Mutating a minibinder against Vespula profilin

The target was profilin from Vespula.

Target sequence: MAMLVGQQPLSAVFKIVTLWVSKEELAKLVQGFAEQDILTSSGVTLAGNRYIYLSGTDRVIRAKLGKVGVHCMKTTQAVVVSLYEDPIQPQQAASVVEKLGDYLVSCGY

Starting binder sequence: EEEEEEEEEKIERIIEEAPKMLMELMREIEKENGKKAVKMRVLLFFFKGEELIEPVEFDIELEEEEDNQ

Modelled complex:
Amino acid sequence: MAMLVGQQPLSAVFKIVTLWVSKEELAKLVQGFAEQDILTSSGVTLAGNRYIYLSGTDRVIRAKLGKVGVHCMKTTQAVVVSLYEDPIQPQQAASVVEKLGDYLVSCGY
Amino acid sequence: EEEEEEEEEKIERIIEEAPKMLMELMREIEKENGKKAVKMRVLLFFFKGEELIEPVEFDIELEEEEDNQ
Repeated sequence: MAMLVGQQPLSAVFKIVTLWVSKEELAKLVQGFAEQDILTSSGVTLAGNRYIYLSGTDRVIRAKLGKVGVHCMKTTQAVVVSLYEDPIQPQQAASVVEKLGDYLVSCGY
Repeated sequence: EEEEEEEEEKIERIIEEAPKMLMELMREIEKENGKKAVKMRVLLFFFKGEELIEPVEFDIELEEEEDNQ
């Protein structure tokens, strides 16, 4: 049961729920950090939505579909995938994801 | 073996702290973007070696609030 947030400074809803992204979609994403050709040709597919590959490195993948942007980061023992849309800008999403990724690394992930 | 409990405790700590970090960062985004509602979905996939062990999803939504003046 989430805490009610009426006139509080922050109003947030979060949940830990089962993931609908398939293992095959995840495996392609993970492989795409090392072999970007997989994603540049097929896109980044998440929950059946094919996002157009924009750019990437061995640790970061960016994609989008319409108004929805995707920023992915590979850490030592984890992968962070974020989905965002306006008014959040790509650089803002990147900063958020990278700070979270740094935290995961500090925890051993 | 029995290390699953310690790893589970780490993941639980991350699940508790990550949304706090995300909310603080997204509040700054909200201010920069004209105080409109902002939403981000974050998925964490934890691995042990190459095996997926614990997928986690957060839906972080900050609503528009004008109560702080």

All structures and binding outcomes described here came from computational prediction, not from measurement.

The first candidate, carrying P19G and K39R, was predicted to bind better than the starting design and became the reference. In the binder's helix, P19 had rested against target F14, whereas glycine made no lasting contact. On the first strand, R39 only grazed the target, as lysine had. Binder M21 gained packing on target L100. Removing a proline may have relaxed the helix, but the contacts did not clearly explain the gain.

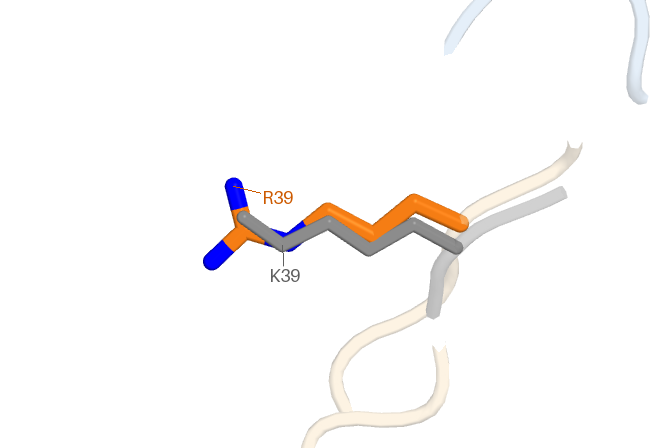
The binder mutation K39R, with no target residue near enough to draw; close-ups show old side chains in gray, new ones in orange and target residues in blue. Throughout, dashed lines are the polar contacts of just the one model drawn; the text follows the consensus of the predictions, so the two can differ.

With I14V and M40I, the modelled complex stayed about as strong, and the reference was kept. Valine in the helix retained target C107 and Y109 but lost Y103. On the first strand, the long, flexible M40 had reached target S82, Y84, I88, A93 and V96, while isoleucine touched only S82. The contacts did not explain why this lost packing cost so little.

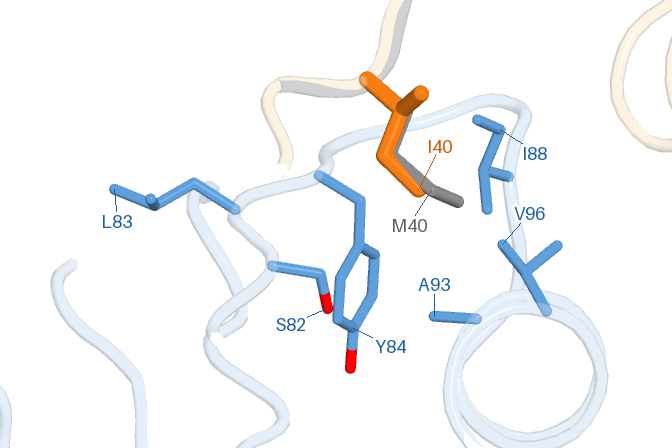
Binder M40I beside target S82, Y84, I88, A93 and V96.

For L43F and D59E, the binding prediction was essentially no change, so neither was adopted. F43 kept the backbone hydrogen bond to target V81, and its larger ring also reached target W20 and L83. On the second strand, E59 lost the salt bridge that aspartate had formed with target K15. The effects may have offset each other, or both may have been small.

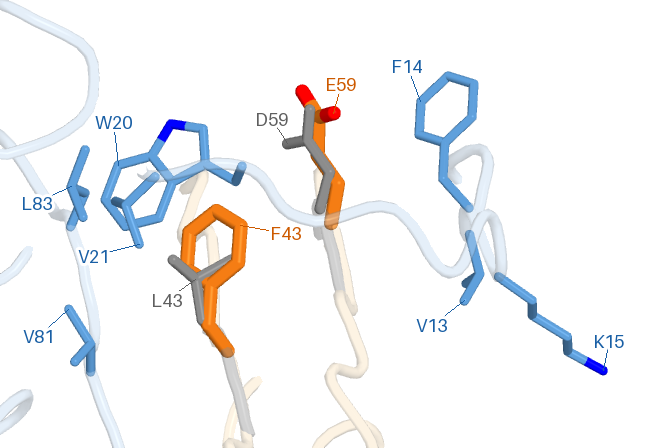
Binder L43F and D59E with target K15, W20, V81 and L83.

L22V and L25F together weakened predicted binding and were discarded. Both lay in the helix. V22 still touched target L100, but F25 exchanged leucine's contact with target K99 for I88 and Q92, keeping V96. Binder N33 lost its hydrogen bond to target Q92, and binder M40 lost some packing. The bulky ring may have crowded its neighbours, although the smaller valine could also have contributed.

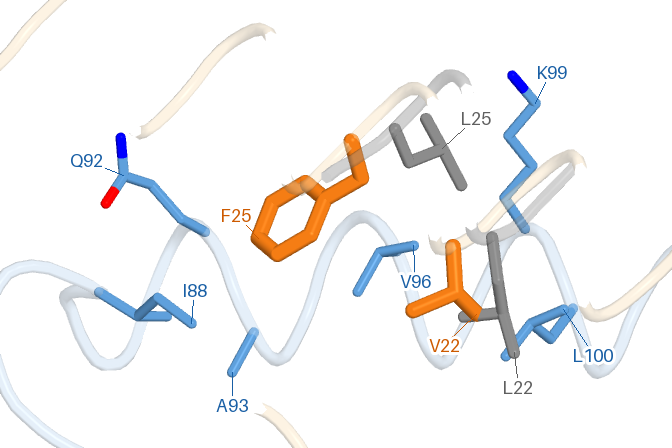
Binder L25F and L22V facing target I88, Q92, V96, K99 and L100.

After V42F and D59M, the binder was expected to bind much as before, and the reference stood. Valine on the first strand had hardly reached the target. Phenylalanine packed against target S82 and V96, but binder M40 lost those same partners, suggesting that one side chain had simply displaced another. M59 replaced the salt bridge to target K15 with a backbone hydrogen bond.

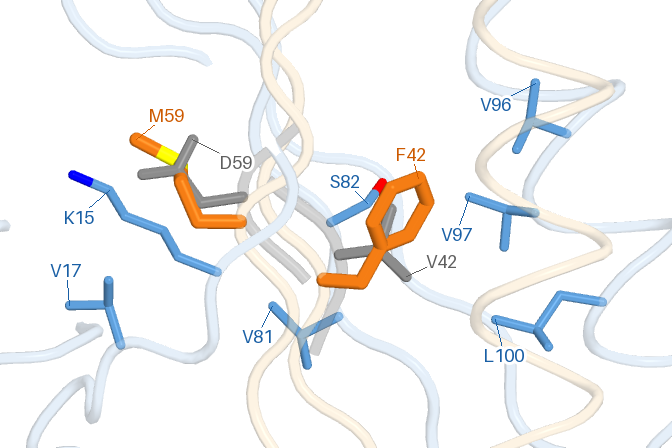
Binder V42F and D59M near target K15, S82 and V96.

The candidate with E17D, A18V, R39K and R41H was predicted to bind about as well as the reference and was not retained. In the helix, D17 added a hydrogen bond to target Y103, and V18 reached target L100 and Y103 more fully than alanine had. On the strand, K39 remained peripheral, while H41 kept the backbone bond to target L83 and packed on target V17 and L83. Extra contacts thus brought no evident benefit.

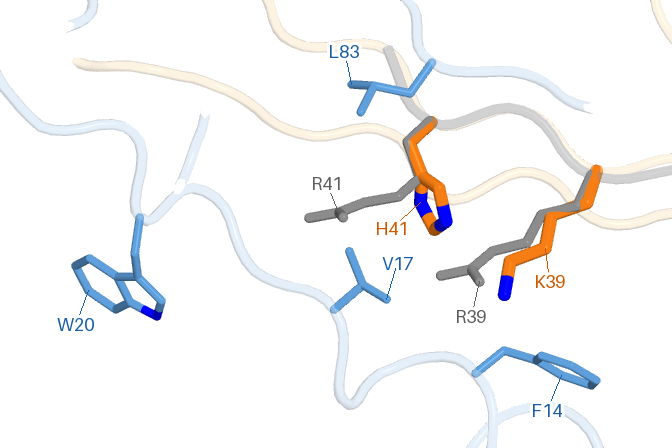
Binder R41H and R39K with target F14, V17, W20 and L83.

Owing to L22F and F46W, the modelled complex weakened, and both were dropped. F22 added target V96 to leucine's contact with L100, and W46 on the first strand touched target L104 and Y109 just as phenylalanine had. However, binder M40 lost target S82 and Y84, and binder L43 lost its packing on target V81. The larger rings may have disturbed the seating of the strand.

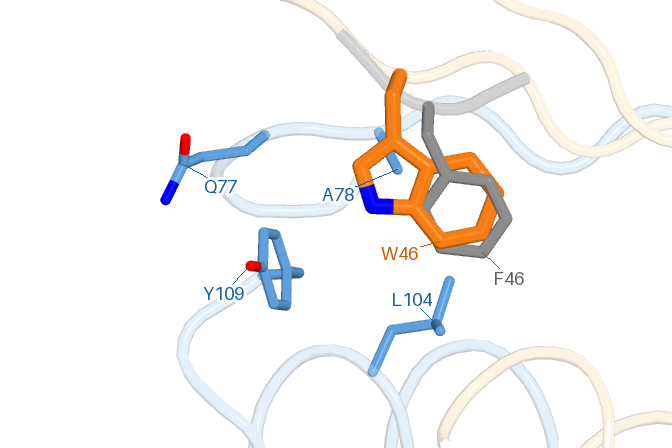
Binder F46W beside target A78, L104 and Y109.

The prediction for E1N and N33V was a gain in binding, making this candidate the new reference. Binder position 1 had no stable contact before or after. Late in the helix, V33 gave up asparagine's hydrogen bond to target Q92 but stayed against target P87, which binder K36 now also touched. A nonpolar side chain plausibly suited the proline ring, although neither mutation was tested alone.

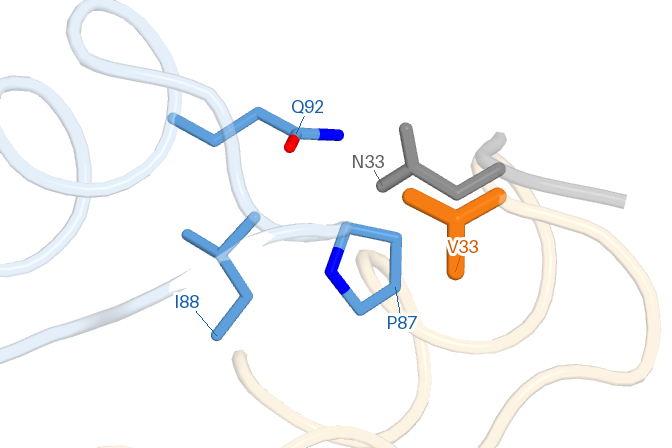
Binder N33V next to target P87, I88 and Q92.

I14F, E61I, L62Y and E63V greatly weakened predicted binding and were rejected. In the helix, F14 gained target L100 and L104 but lost Y109. On the second strand, I61 formed a backbone bond with target S11 and Y62 packed on target L10, while V63 in the tail remained marginal. Binder I29, L43 and F47 lost packing on target I88, V81 and A78, respectively. A ring wedged in at binder position 14 might have strained the interface, but the cause could not be isolated.

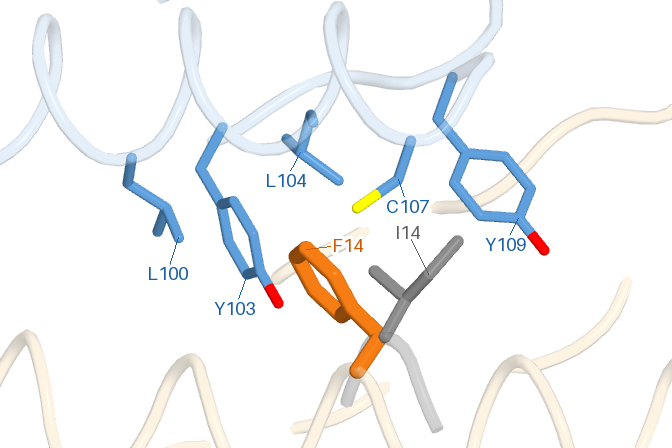
Binder I14F among target L100, Y103, L104, C107 and Y109.

After K10R, P55T, E57I and E63P, the binder was expected to bind more tightly, and all four were carried into a new reference. R10 kept the helix's hydrogen bond to the backbone of target C107, though not lysine's packing on target C107 and Y109. On the second strand, I57 lay against the nonpolar target residues F14 and I16, whereas glutamate had touched V17. Neither T55 nor P63 held a steady contact. The binder also shifted on the target, so the gain may have reflected the overall fit.

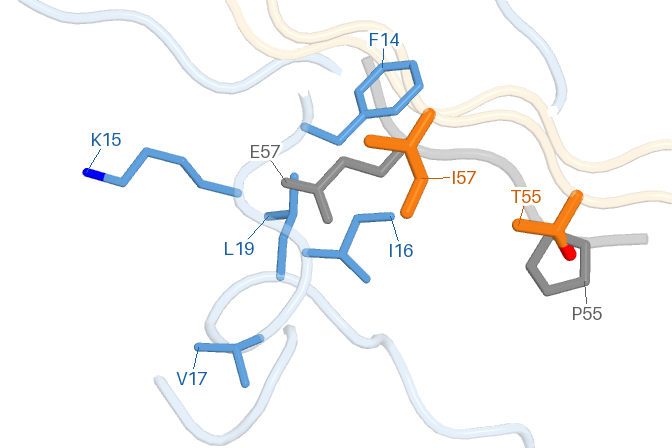
Binder E57I and P55T near target F14, I16, V17 and L19.

The candidate with R41Q, F45R, F47L and E61K was predicted to bind worse and was set aside. The first strand kept its backbone bonds to target L83, V79 and Q77, but its side chains covered less. Q41 lost target L19, R45 lost packing on target V21, V79 and V81, and L47 lost target L26 and V79. K61 remained at the fringe. Placing a charge on this hydrophobic patch while removing aromatic rings was the likely cause.

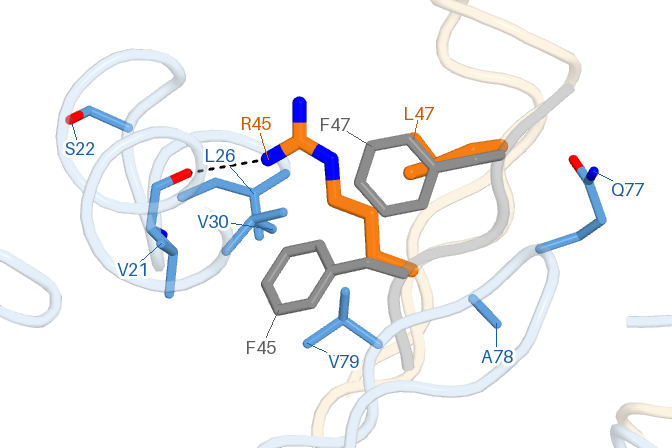
Binder F45R and F47L over target V21, L26, Q77 and V79.

With E12R and K36R, the modelled complex held about as well as before, leaving the reference in place. Binder position 12 in the helix made no sustained contact with either charge. In the loop, R36 leaned on target P87 as lysine had, consistent with either long side chain serving there.

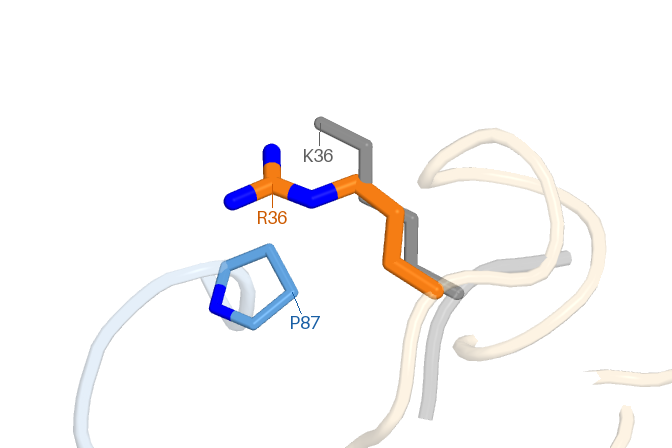
Binder K36R alongside target P87.

For V56A and E66P, no real change in binding was predicted, and neither was kept. Binder position 56 on the second strand and position 66 in the tail lacked steady contacts before and after. Binder I57 lost target F14 without apparent cost.

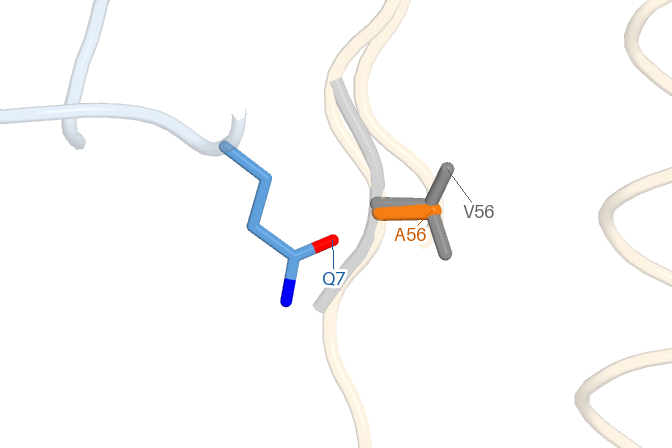
Binder V56A near target Q7.

K20W, M23Q, R27Y and F58Y had little effect on predicted binding and were not adopted. The mutated helix positions stayed clear of the target, and Y58 on the second strand lost phenylalanine's glancing contact with target F14. Large aromatic side chains apparently offered nothing where they had no partner.

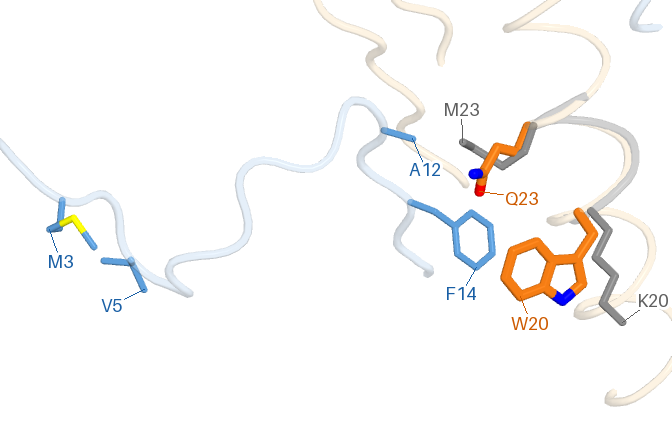
Binder M23Q and K20W with target M3, V5, A12 and F14.

After R39K and I57R, the binder was expected to bind as before, so the reference was unchanged. K39 formed a salt bridge with target E85, which arginine had only brushed. R57 left target F14 and I16 for W20, and binder R41 and L43 moved from target L19 to W20. This surface seemed to accept alternative packing arrangements.

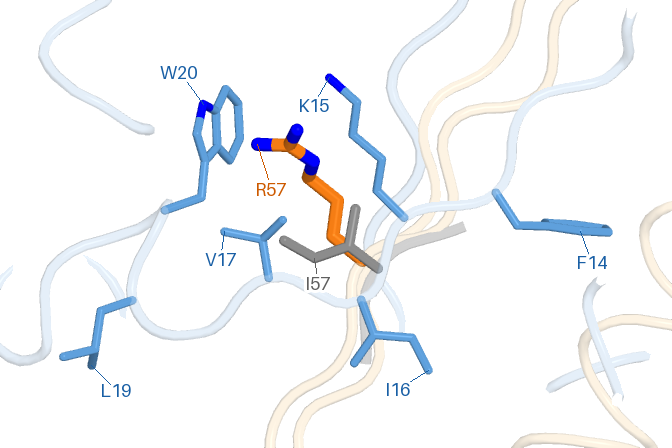
Binder I57R near target F14, I16, L19 and W20.

The candidate with L44P and D59E was predicted to bind worse and was discarded. L44 had packed on target V80 from the middle of the first strand. Proline scarcely touched it, the binder shifted, and binder I29 and M40 lost packing. Position 59 was marginal with either acid. Because D59E had appeared in an earlier neutral candidate, proline was the likelier cause: it lacks a backbone NH and fits poorly within a paired strand.

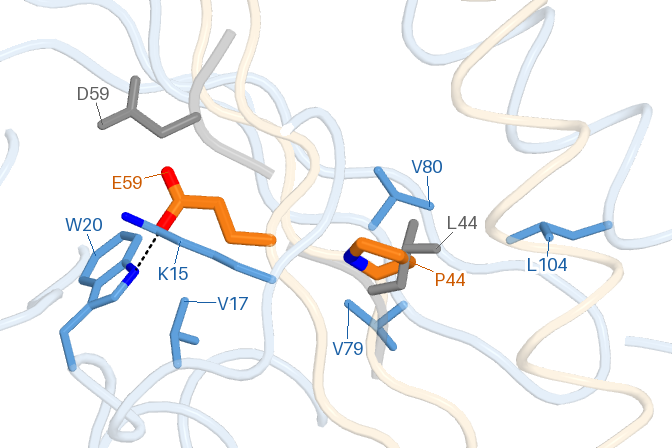
Binder D59E and L44P with target K15, V79, V80 and L104, the old binder laid onto the new pose.

With E16K and I57E, the modelled complex remained about as strong, and the reference was retained. Binder position 16 in the helix only skimmed the target either way. The restored E57 left target F14 and I16, packed on target T18 and L19, and hydrogen bonded to the L19 backbone. Isoleucine therefore seemed unnecessary for keeping the earlier gain.

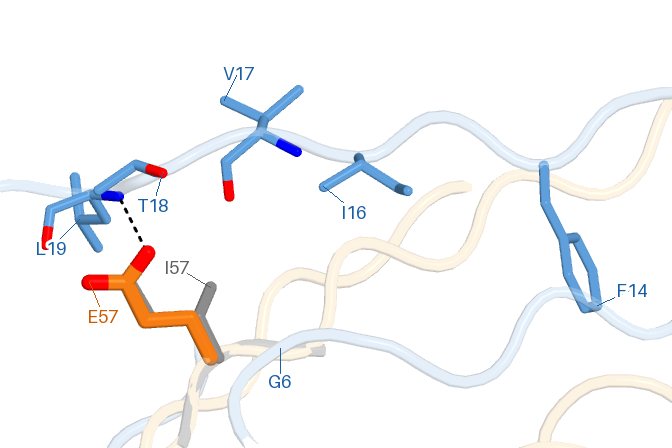
Binder I57E beside target F14, I16, T18 and L19.

The best design overall was the tenth candidate, which combined E1N, K10R, P19G, N33V, K39R, P55T, E57I and E63P. It was predicted to bind far better than the starting design, with a confidently modelled interface.

Final binder sequence: NEEEEEEEERIERIIEEAGKMLMELMREIEKEVGKKAVRMRVLLFFFKGEELIETVIFDIELPEEEDNQ

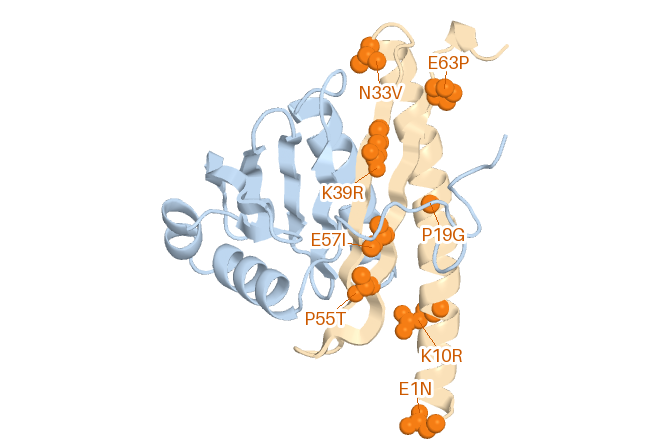
The final complex, with the target in pale blue, the binder in pale orange and side chains that differ from the start as orange spheres.

The predictions favored a binder whose first strand paired with the target's, through backbone bonds from binder positions 41, 43, 45 and 47 to target L83, V81, V79 and Q77. This strand was best served by hydrophobic side chains: L43 and the aromatic F45 and F47 over the patch formed by target L19, V21, L26, V79 and V81, L44 on target V80, and F46 against target L104 and Y109.

Along the binder's helix, the predictions favored moderately sized nonpolar residues. I11, I14, M21, L25 and I29 covered the target from Y109 and Y103 through L100 and V96 to I88, and V33 met target P87. Binder E7, R10 and E32 supplied flanking hydrogen bonds to target Y109, C107 and Q92. Binder positions 39, 57 and 59 tolerated several side chains.

The changes to avoid, each seen only alongside other mutations, were proline within the paired strand, charge or lost aromatic packing at binder positions 45 and 47, and larger rings at binder positions 14, 22, 25 and 46. Adding contacts did not by itself improve predicted binding.